Substitutions in an antibody Fv modelled against ribonuclease VapC

The starting design was an antibody Fv that sat across several helices and adjoining loops of ribonuclease VapC from Alphaproteobacteria, with VH supplying most of the interface. All structures and effects described here were predicted, and none rests on a binding measurement.

Target sequence: MIHVDTNVIIDVISADSAFYAKSSAALRTLMPGTAAIGPLVYAELATGTTKEDLDRALARLGLPLLSMSDRALYESGQAFAAYRKRGGTRERLLADFLIGAHALIDGTALLTRDPKRYQTAFPDLRVIEP

Starting design: VH: QVQLQQSGPGLVKPSQTLSLTCGISGDSIDKKFVSWNWLRQSPSRGLEWLGRTWVYGRWKNDYAVSMKSRITINPDTSRNQFSLQLNSVTPEDTAVYYCARMVSELLLTGGGGLPVWGRGTLVTVSS VL: QSVLTQPPSASGTPGQRVTISCSGSSSNIGSFEVNWYQQVPGKPPKLLIYYNDERPSGVSDRFSGSKSGTSASLAISGLQSEDEADYYCEAFDSSLGGWVFGGGTKLTVL

Here is the predicted structure of the unmutated complex.
Amino acid sequence: MIHVDTNVIIDVISADSAFYAKSSAALRTLMPGTAAIGPLVYAELATGTTKEDLDRALARLGLPLLSMSDRALYESGQAFAAYRKRGGTRERLLADFLIGAHALIDGTALLTRDPKRYQTAFPDLRVIEP
Amino acid sequence: QVQLQQSGPGLVKPSQTLSLTCGISGDSIDKKFVSWNWLRQSPSRGLEWLGRTWVYGRWKNDYAVSMKSRITINPDTSRNQFSLQLNSVTPEDTAVYYCARMVSELLLTGGGGLPVWGRGTLVTVSS
Amino acid sequence: QSVLTQPPSASGTPGQRVTISCSGSSSNIGSFEVNWYQQVPGKPPKLLIYYNDERPSGVSDRFSGSKSGTSASLAISGLQSEDEADYYCEAFDSSLGGWVFGGGTKLTVL
């Protein structure tokens, strides 16, 4: 499964004029049933709408919600701890590491507009840009 | 129930700035996954989308390519309203101007597209 | 300027079914969803169909939409005198980076 980051989904839901066509094309290029989202992406989207509307939008995009494995949860914590040991600032929350670790451990790639956010903490993660 | 109330002058001289305001009741201007739009309609050009303002993290604007050099749309969160400014108008800018609330086509219990429109304001550009 | 092409007029008799076409390109209807609006003279457009074939609450099931390739269609079954109005299609266009409308179709009920 290719995991899809929040920013790609926002581009499509909001029809962002700069990114709508690109992010839509990236999702359309994926074969049906090959893309998904994780719990943290779901939670971030949920701040802006009702559960019914969100679930319907995700169904129309072909983006099922996947659970995280215990290994992915553990590795997200380890990546965050390593970031903090490197003198990482308070601007990076554990949330970013959850998304990256979920894609690395339980998926095959991450589709995002912000590959640099993930590459230092997850050098083995395949990152796709729209 | 969301409603949009337009205000502004109906007559503008050529080369001046057209200015309109749209007040929002029943919703907050900073609601996610909606946007606040200006459109116009004339017999010669039909319906035209001019631009919008919306917020996700930061306020953003999208403008029609044909308008982007002359148009500004600003939100006013304290008054729950948004404005249109169109600079350097000509008689070809004479139209009925609408504000409208756009809902994401993917979030569909409230409708998609433009489910809520203001009543329209005829703006005539004439000397 | 009508990026989307509609017939300028359509007509039918009460009880008939009428269709209104909307023709676009791969940069709009071919890639993005279609909305339809009904406009009675002197009033703003009213959303009639969104997301190709969905109806808002309060819109009669006599109205239906469909899309195939780069074309869309609005169908009105059981035609009534109050259906006499202008009808517009609308979609996002990736080459223009914004929303575009059809030129409108004036429906006359005979």
């Amino acid at each position: 499964m290719i995991h899809v980051d929040t920013n790609v989904i926002i581009d499509v839901i909001s029809a962002d004029s700069a990114f709508y066509a690109k992010s839509s094309a990236a999702l359309r290029t994926l074969m049906p049933g090959t893309a998904a989202i994780g719990p943290l992406v779901y939670a971030e989207l949920a701040t802006g709408t009702t559960k019914e509307d969100l679930d319907r939008a995700l169904a129309r995009l072909g983006l099922p919600l996947l659970s995280m494995s215990d290994r992915a949860l553990y590795e997200s914590g380890q990546a965050f701890a390593a970031y903090r040991k490197r003198g990482g600032t308070r601007e990076r929350l554990l949330a970013d590491f959850l998304i990256g670790a979920h894609a690395l451990i339980d998926g095959t790639a991450l589709l995002t507009r912000d590959p640099k956010r993930y590459q230092t903490a997850f050098p083995d993660l395949r990152v796709i840009e729209p | 129930q969301v409603q949009l109330q337009q205000s502004g002058p109906g007559l503008v001289k050529p080369s001046q700035t057209l200015s309109l305001t749209c007040g929002i009741s029943g919703d907050s201007i900073d609601k996610k996954f909606v946007s606040w739009n200006w459109l116009r309609q004339s017999p010669s050009r039909g319906l035209e989308w001019l631009g919008r303002t919306w917020v996700y993290g930061r306020w953003k604007n999208d403008y029609a390519v044909s308008m982007k050099s002359r148009i500004t749309i600003n939100p006013d969160t304290s008054r729950n309203q948004f404005s249109l400014q169109l600079n350097s108008v000509t008689p070809e800018d004479t139209a009925v101007y609408y504000c409208a609330r756009m809902v994401s086509e993917l979030l569909l219990t409230g409708g998609g597209g433009l489910p809520v429109w203001g009543r329209g304001t005829l703006v005539t550009v004439s000397s | 300027q009508s990026v989307l092409t509609q017939p300028p007029s359509a007509s039918g008799t009460p009880g008939q079914r009428v269709t209104i076409s909307c023709s676009g390109s791969s940069s709009n209807i071919g890639s993005f969803e279609v909305n339809w609006y009904q406009q009675v003279p002197g009033k703003p457009p009213k959303l009639l169909i969104y997301y190709n074939d969905e109806r808002p609450s309060g819109v009669s099931d006599r109205f239906s939409g469909s899309k195939s390739g780069t074309s869309a269609s609005l169908a009105i079954s059981g035609l009534q005198s109050e259906d006499e109005a202008d009808y517009y299609c609308e979609a996002f266009d990736s080459s223009l980076g914004g929303w575009v409308f059809g030129g409108g179709t004036k429906l006359t009920v005979l």

Residues are numbered sequentially along each chain. CDR-H1 lay against target I10, I13 and T47 to T49, while CDR-H2 covered target I10 and S14 to D16. CDR-H3 rested on target V12, I13 and the stretch from E52 to L61. VL met target A15, Y20, A21 and R60. Each mutant was compared with its parent sequence, the best design up to that point.

VH K32S sharply decreased predicted affinity and was not kept. In CDR-H1, the lysine had hydrogen-bonded to target T47 and leaned on G48, whereas the mutant could not be placed reliably on the target. Serine was probably too short to make the same contacts.

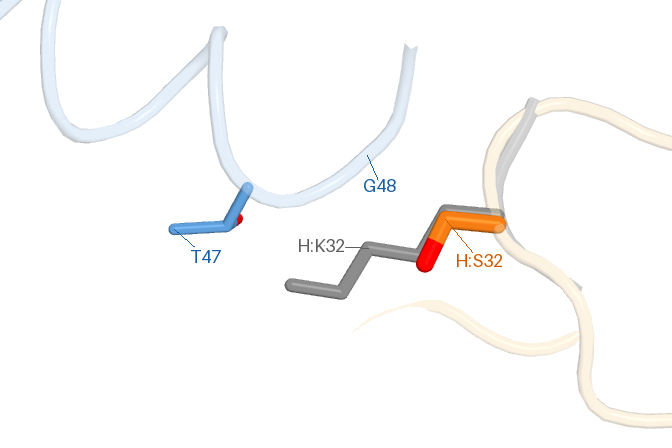
VH K32S overlaid on the parent pose near target T47 and G48, with the old side chain gray, the new one orange and target residues blue. Here and below, any dashes link polar atoms that lie close in one sampled model; the description keeps to bonds found in a majority of the models.

VH K32H+F33T+T109R was predicted to impair binding severely, and the parent was retained. Besides the lysine, it replaced VH F33, which lay against target I10, I13, G48 and T49, and VH T109, which hydrogen-bonded to target D53. No dependable binding mode emerged. Loss of the aromatic ring may have contributed, but the substitutions were not separated.

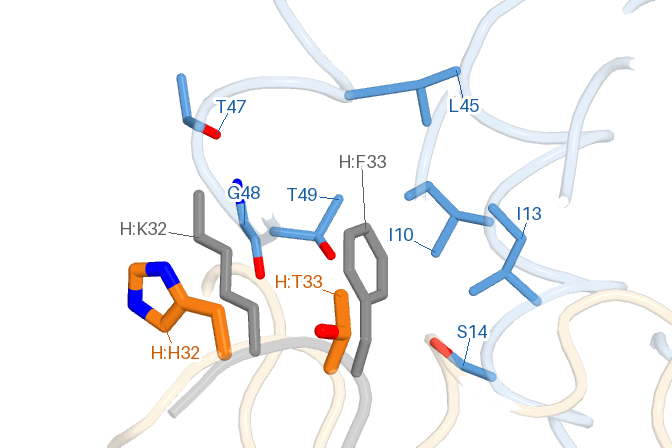
VH K32H+F33T overlaid on the parent pose, with target I10, I13 and T47 to T49.

With VH T109H and VL Y51W+F92V, the modelled interface deteriorated greatly, and the mutant was discarded. The original residues had contacted target E52 and D53, R60, and Y20, respectively. Because the mutant's position was uncertain, the loss could not be traced to any one of these sites.

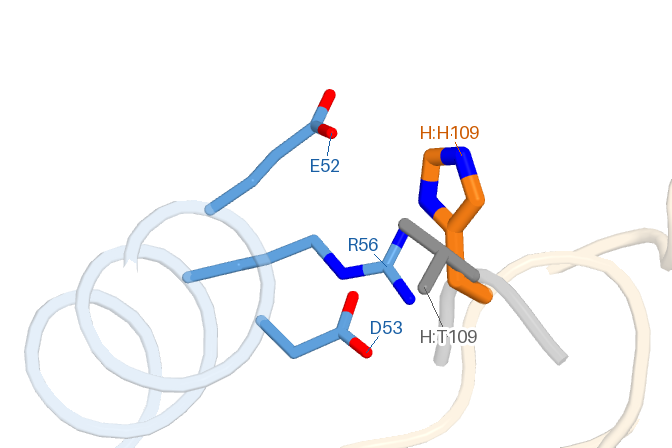
VH T109H beside target E52, D53 and R56.

VH L108F with VL E33Y+F92L brought a large decrease in predicted affinity, leaving the parent in place. VH L108 had rested on target R56 and R60, while VL F92 lay against target Y20 and VL E33 grazed it. The new contacts could not be established. Both mutants that removed the ring at VL 92 fared badly, which suggested a role for aromatic packing, although each carried other substitutions.

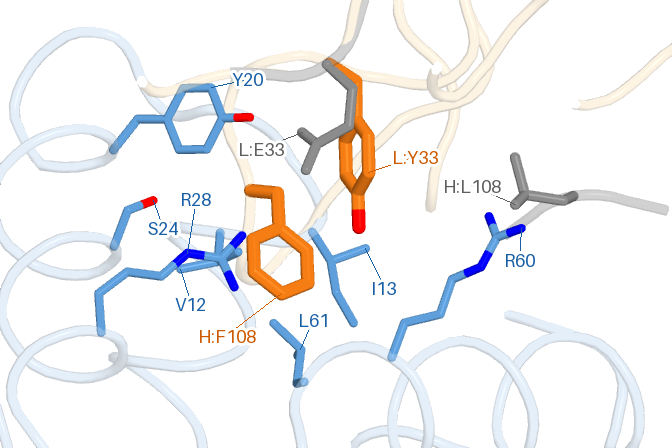
VH L108F and VL E33Y overlaid on the parent pose, with target Y20, R28, R60 and L61.

VH L108D+T109R with VL Y51N left predicted affinity essentially unchanged and was not adopted. VH D108 only brushed target R56, and VL N51 lost the tyrosine's contact with target R60. VH R109 gave up the hydrogen bonds to target D53 and lay against target R56, despite their shared positive charge. The contacts did not explain the neutral result, but they suggested that none of the original side chains was indispensable.

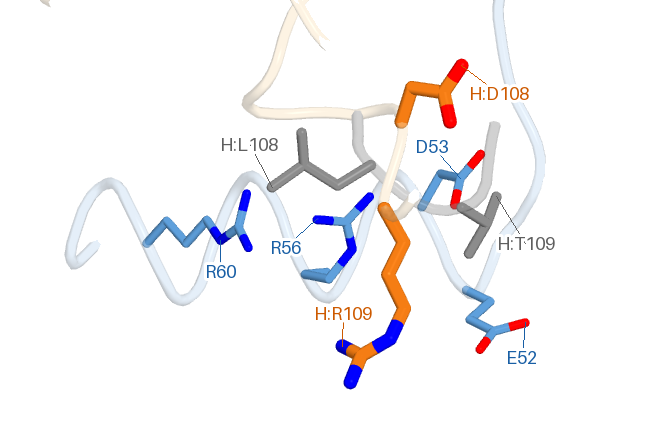
VH L108D+T109R near target E52, D53, R56 and R60.

VH F33W+L107F with VL G97S was predicted to impair binding strongly and was dropped. VH F33 had occupied the patch around target I13, VH L107 had touched target D53, and VL G97 had lain just within reach of target S17. Every replacement was larger, so crowding was plausible, but there was no trustworthy pose to confirm it.

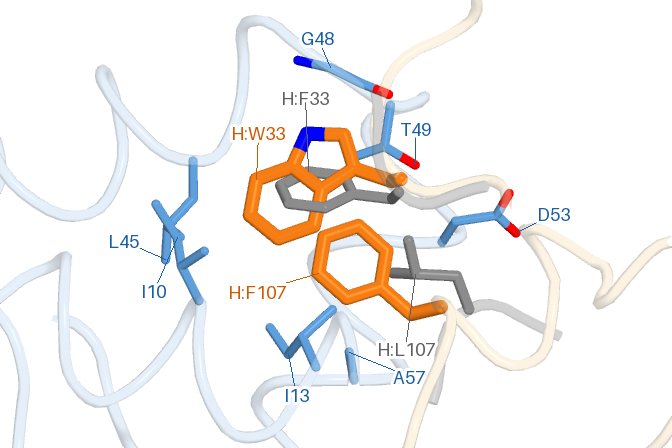
VH F33W+L107F with target I10, I13, G48, T49 and D53.

VH K60R with VL F32I+Y51E made the modelled interface deteriorate markedly, so the parent stood. VH K60 had formed a salt bridge with target D16, VL F32 had covered target Y20 and A21, and VL Y51 had lain against target R60. The new charges were complementary to the target in principle, yet the mutant found no well-defined orientation, and the cause remained unresolved.

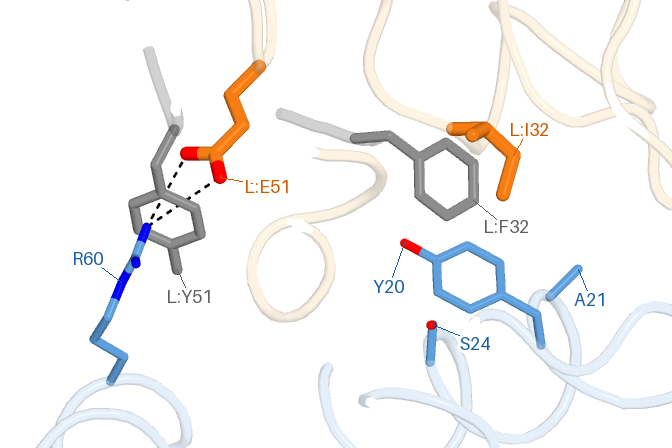
VL F32I+Y51E near target Y20, A21, S24 and R60.

VH Y56R increased predicted affinity, and this mutant became the parent sequence. The CDR-H2 tyrosine had contacted only target I10. Arginine kept that contact, packed against target D11, hydrogen-bonded to N7 and its backbone, and formed salt bridges with D11 and D16. A long, positively charged side chain apparently suited this acidic patch well enough to offset the nearby positive charge of target R113. Elsewhere, VH D62 no longer sat close to the like charge of target D16, and VH T109 stopped packing against target D53 but kept its hydrogen bonds.

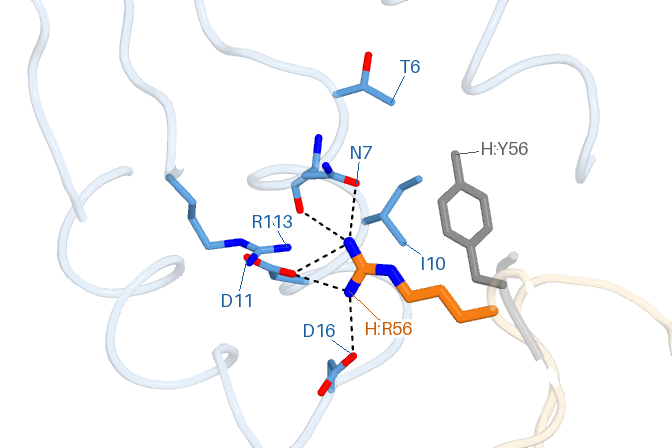
VH Y56R among target N7, I10, D11, D16 and R113.

On the new parent, VH W54F+S104Y with VL S94Y decreased predicted affinity steeply and was rejected. VH W54 had covered target S14 and D16, VH S104 had hydrogen-bonded to the backbone of target I13, and VL S94 had skimmed target A21. The complex could not be modelled with confidence. Tyrosine may have been too bulky at VH 104, though its effect was not isolated.

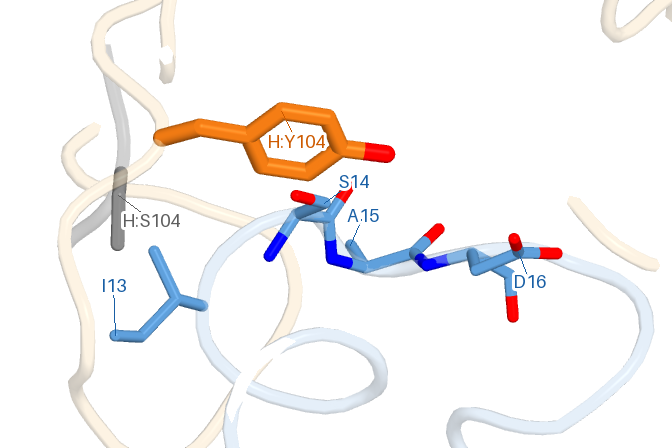
VH S104Y overlaid on the parent pose, with target I13 to D16.

VH G113N caused the modelled interface to deteriorate substantially, and the parent was kept. Neither residue made a stable contact with the target, but the rest of CDR-H3 shifted. VH E105 and L106 lost contacts with target R60, VH L107 gained contact with it, and the backbone of VH T109 and G110 hydrogen-bonded to target Y20. VH R56 also lost its packing against target D11. The effect therefore seemed indirect, perhaps through the shape the loop adopted in this sequence.

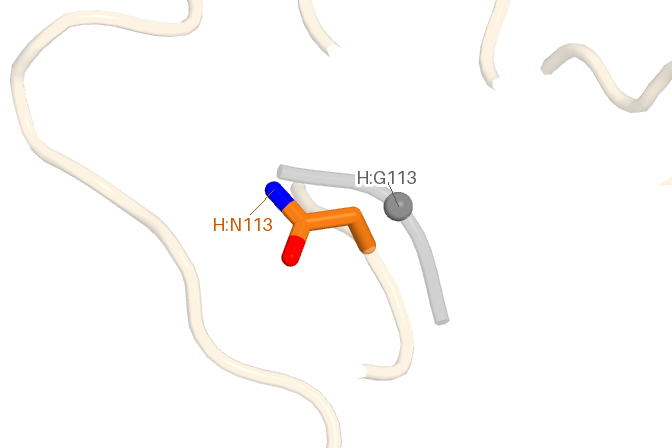
VH G113N, with no target residue near enough to be drawn.

VH F33Y+T109P+G113N was predicted to improve binding, and all three substitutions joined VH Y56R in the parent sequence. VH Y33 lost contact with target I10 but stayed against I13, G48 and T49 and added a hydrogen bond to the L45 backbone. VH P109 rested on target R56, giving up the threonine's bonds to target D53, which now hydrogen-bonded to VH N113. Further hydrogen bonds linked VH K32 to the target E44 backbone and the VH L108 backbone to target R60. Against this, VH L106 left target A57, and VH D62 again approached target D16. Since VH G113N alone had been harmful, its effect evidently depended on context. Proline may have reshaped the loop to bring the asparagine into reach, but no single substitution could be credited.

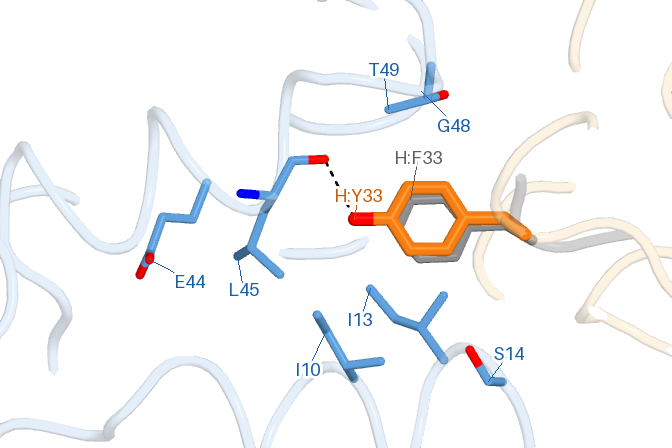
VH F33Y with target I10, I13, L45, G48 and T49.

VH Y33D+P109G with VL F92Y greatly decreased predicted affinity and was set aside. It replaced the ring lying on target I13, the proline against target R56 and the phenylalanine against target Y20, and it gave no reliable pose. A charge in a largely nonpolar patch and a more flexible CDR-H3 were both possible causes.

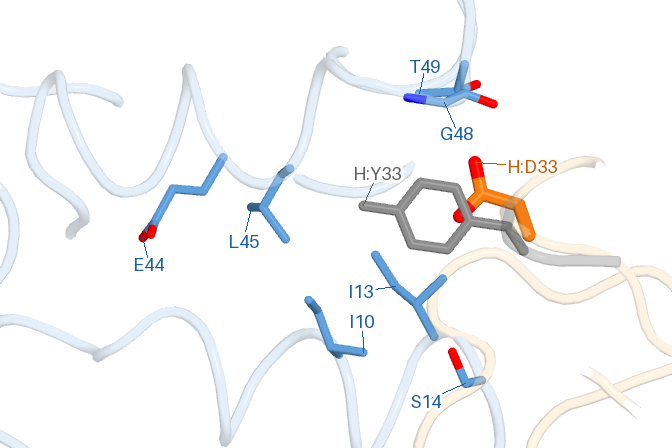
VH Y33D overlaid on the parent pose, with target I13, L45, G48 and T49.

With VH S104N, the modelled interface deteriorated sharply, and the serine was retained. Serine had fitted against target I13 and hydrogen-bonded to its backbone, whereas asparagine made only glancing contact. The backbone of VH E105 and L106 lost its hydrogen bonds to target R60, and VH P109 replaced L106 against target V12. As with tyrosine, the site appeared to have little room for a larger side chain.

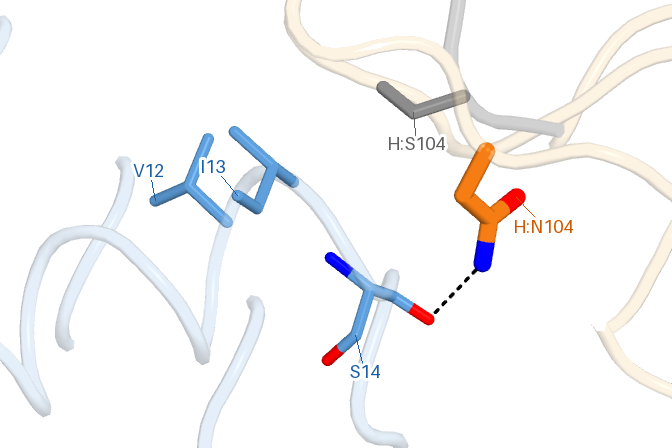
VH S104N beside target V12, I13 and S14.

VH Y33R was predicted to impair binding heavily and was not carried forward. It removed the ring that lay on target I13, G48 and T49 and the hydrogen bond to L45, and no convincing complex was obtained. Together with the threonine, tryptophan and aspartate mutants, this suggested a preference for an uncharged, single aromatic ring.

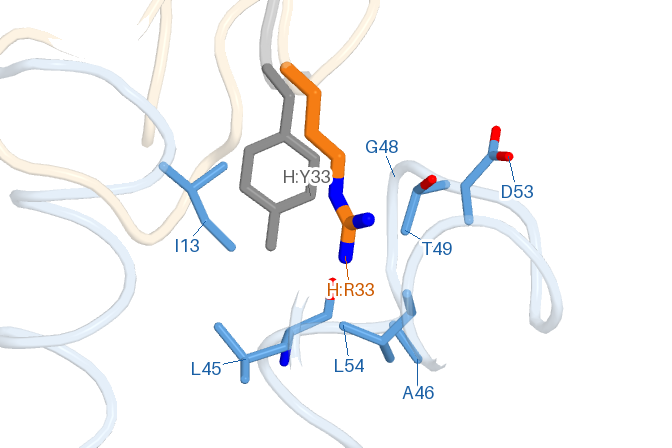
VH Y33R overlaid on the parent pose, with target I13, L45, G48, T49 and D53.

The best design overall carried VH F33Y+Y56R+T109P+G113N, with VL unchanged. Its predicted binding was much improved over the starting design, although the interface was modelled with only moderate confidence.

Final design: VH: QVQLQQSGPGLVKPSQTLSLTCGISGDSIDKKYVSWNWLRQSPSRGLEWLGRTWVRGRWKNDYAVSMKSRITINPDTSRNQFSLQLNSVTPEDTAVYYCARMVSELLLPGGGNLPVWGRGTLVTVSS VL: QSVLTQPPSASGTPGQRVTISCSGSSSNIGSFEVNWYQQVPGKPPKLLIYYNDERPSGVSDRFSGSKSGTSASLAISGLQSEDEADYYCEAFDSSLGGWVFGGGTKLTVL

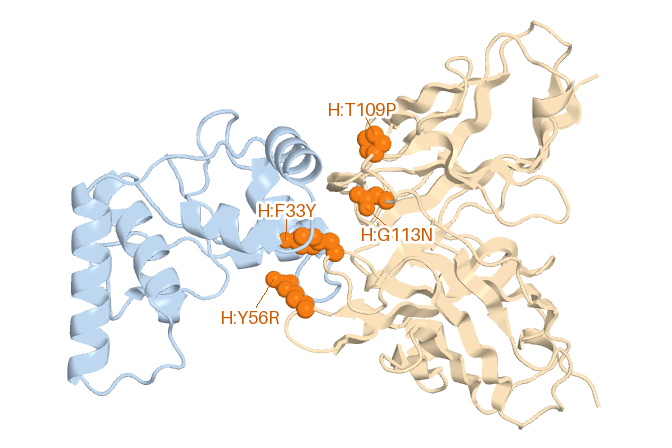
The final complex, with the target pale blue, the binder pale orange and side chains that differ from the start as orange spheres.

Taken together, the predictions favored arginine at VH 56, facing target D11 and D16, the only gain isolated to one substitution. They also favored lysine at VH 32 beside target T47, tyrosine or phenylalanine at VH 33 against target I13, G48 and T49, and a small serine at VH 104 bonded to the target I13 backbone. VH P109 and N113 were favored as a set with VH Y33. VH R52, W54, K60 and L106 and VL F32, E54 and F92 also carried the modelled interface, though none was tested alone. The predictions argued against shortening VH 32 to serine, placing a charge at VH 33, enlarging VH 104, or introducing VH G113N by itself.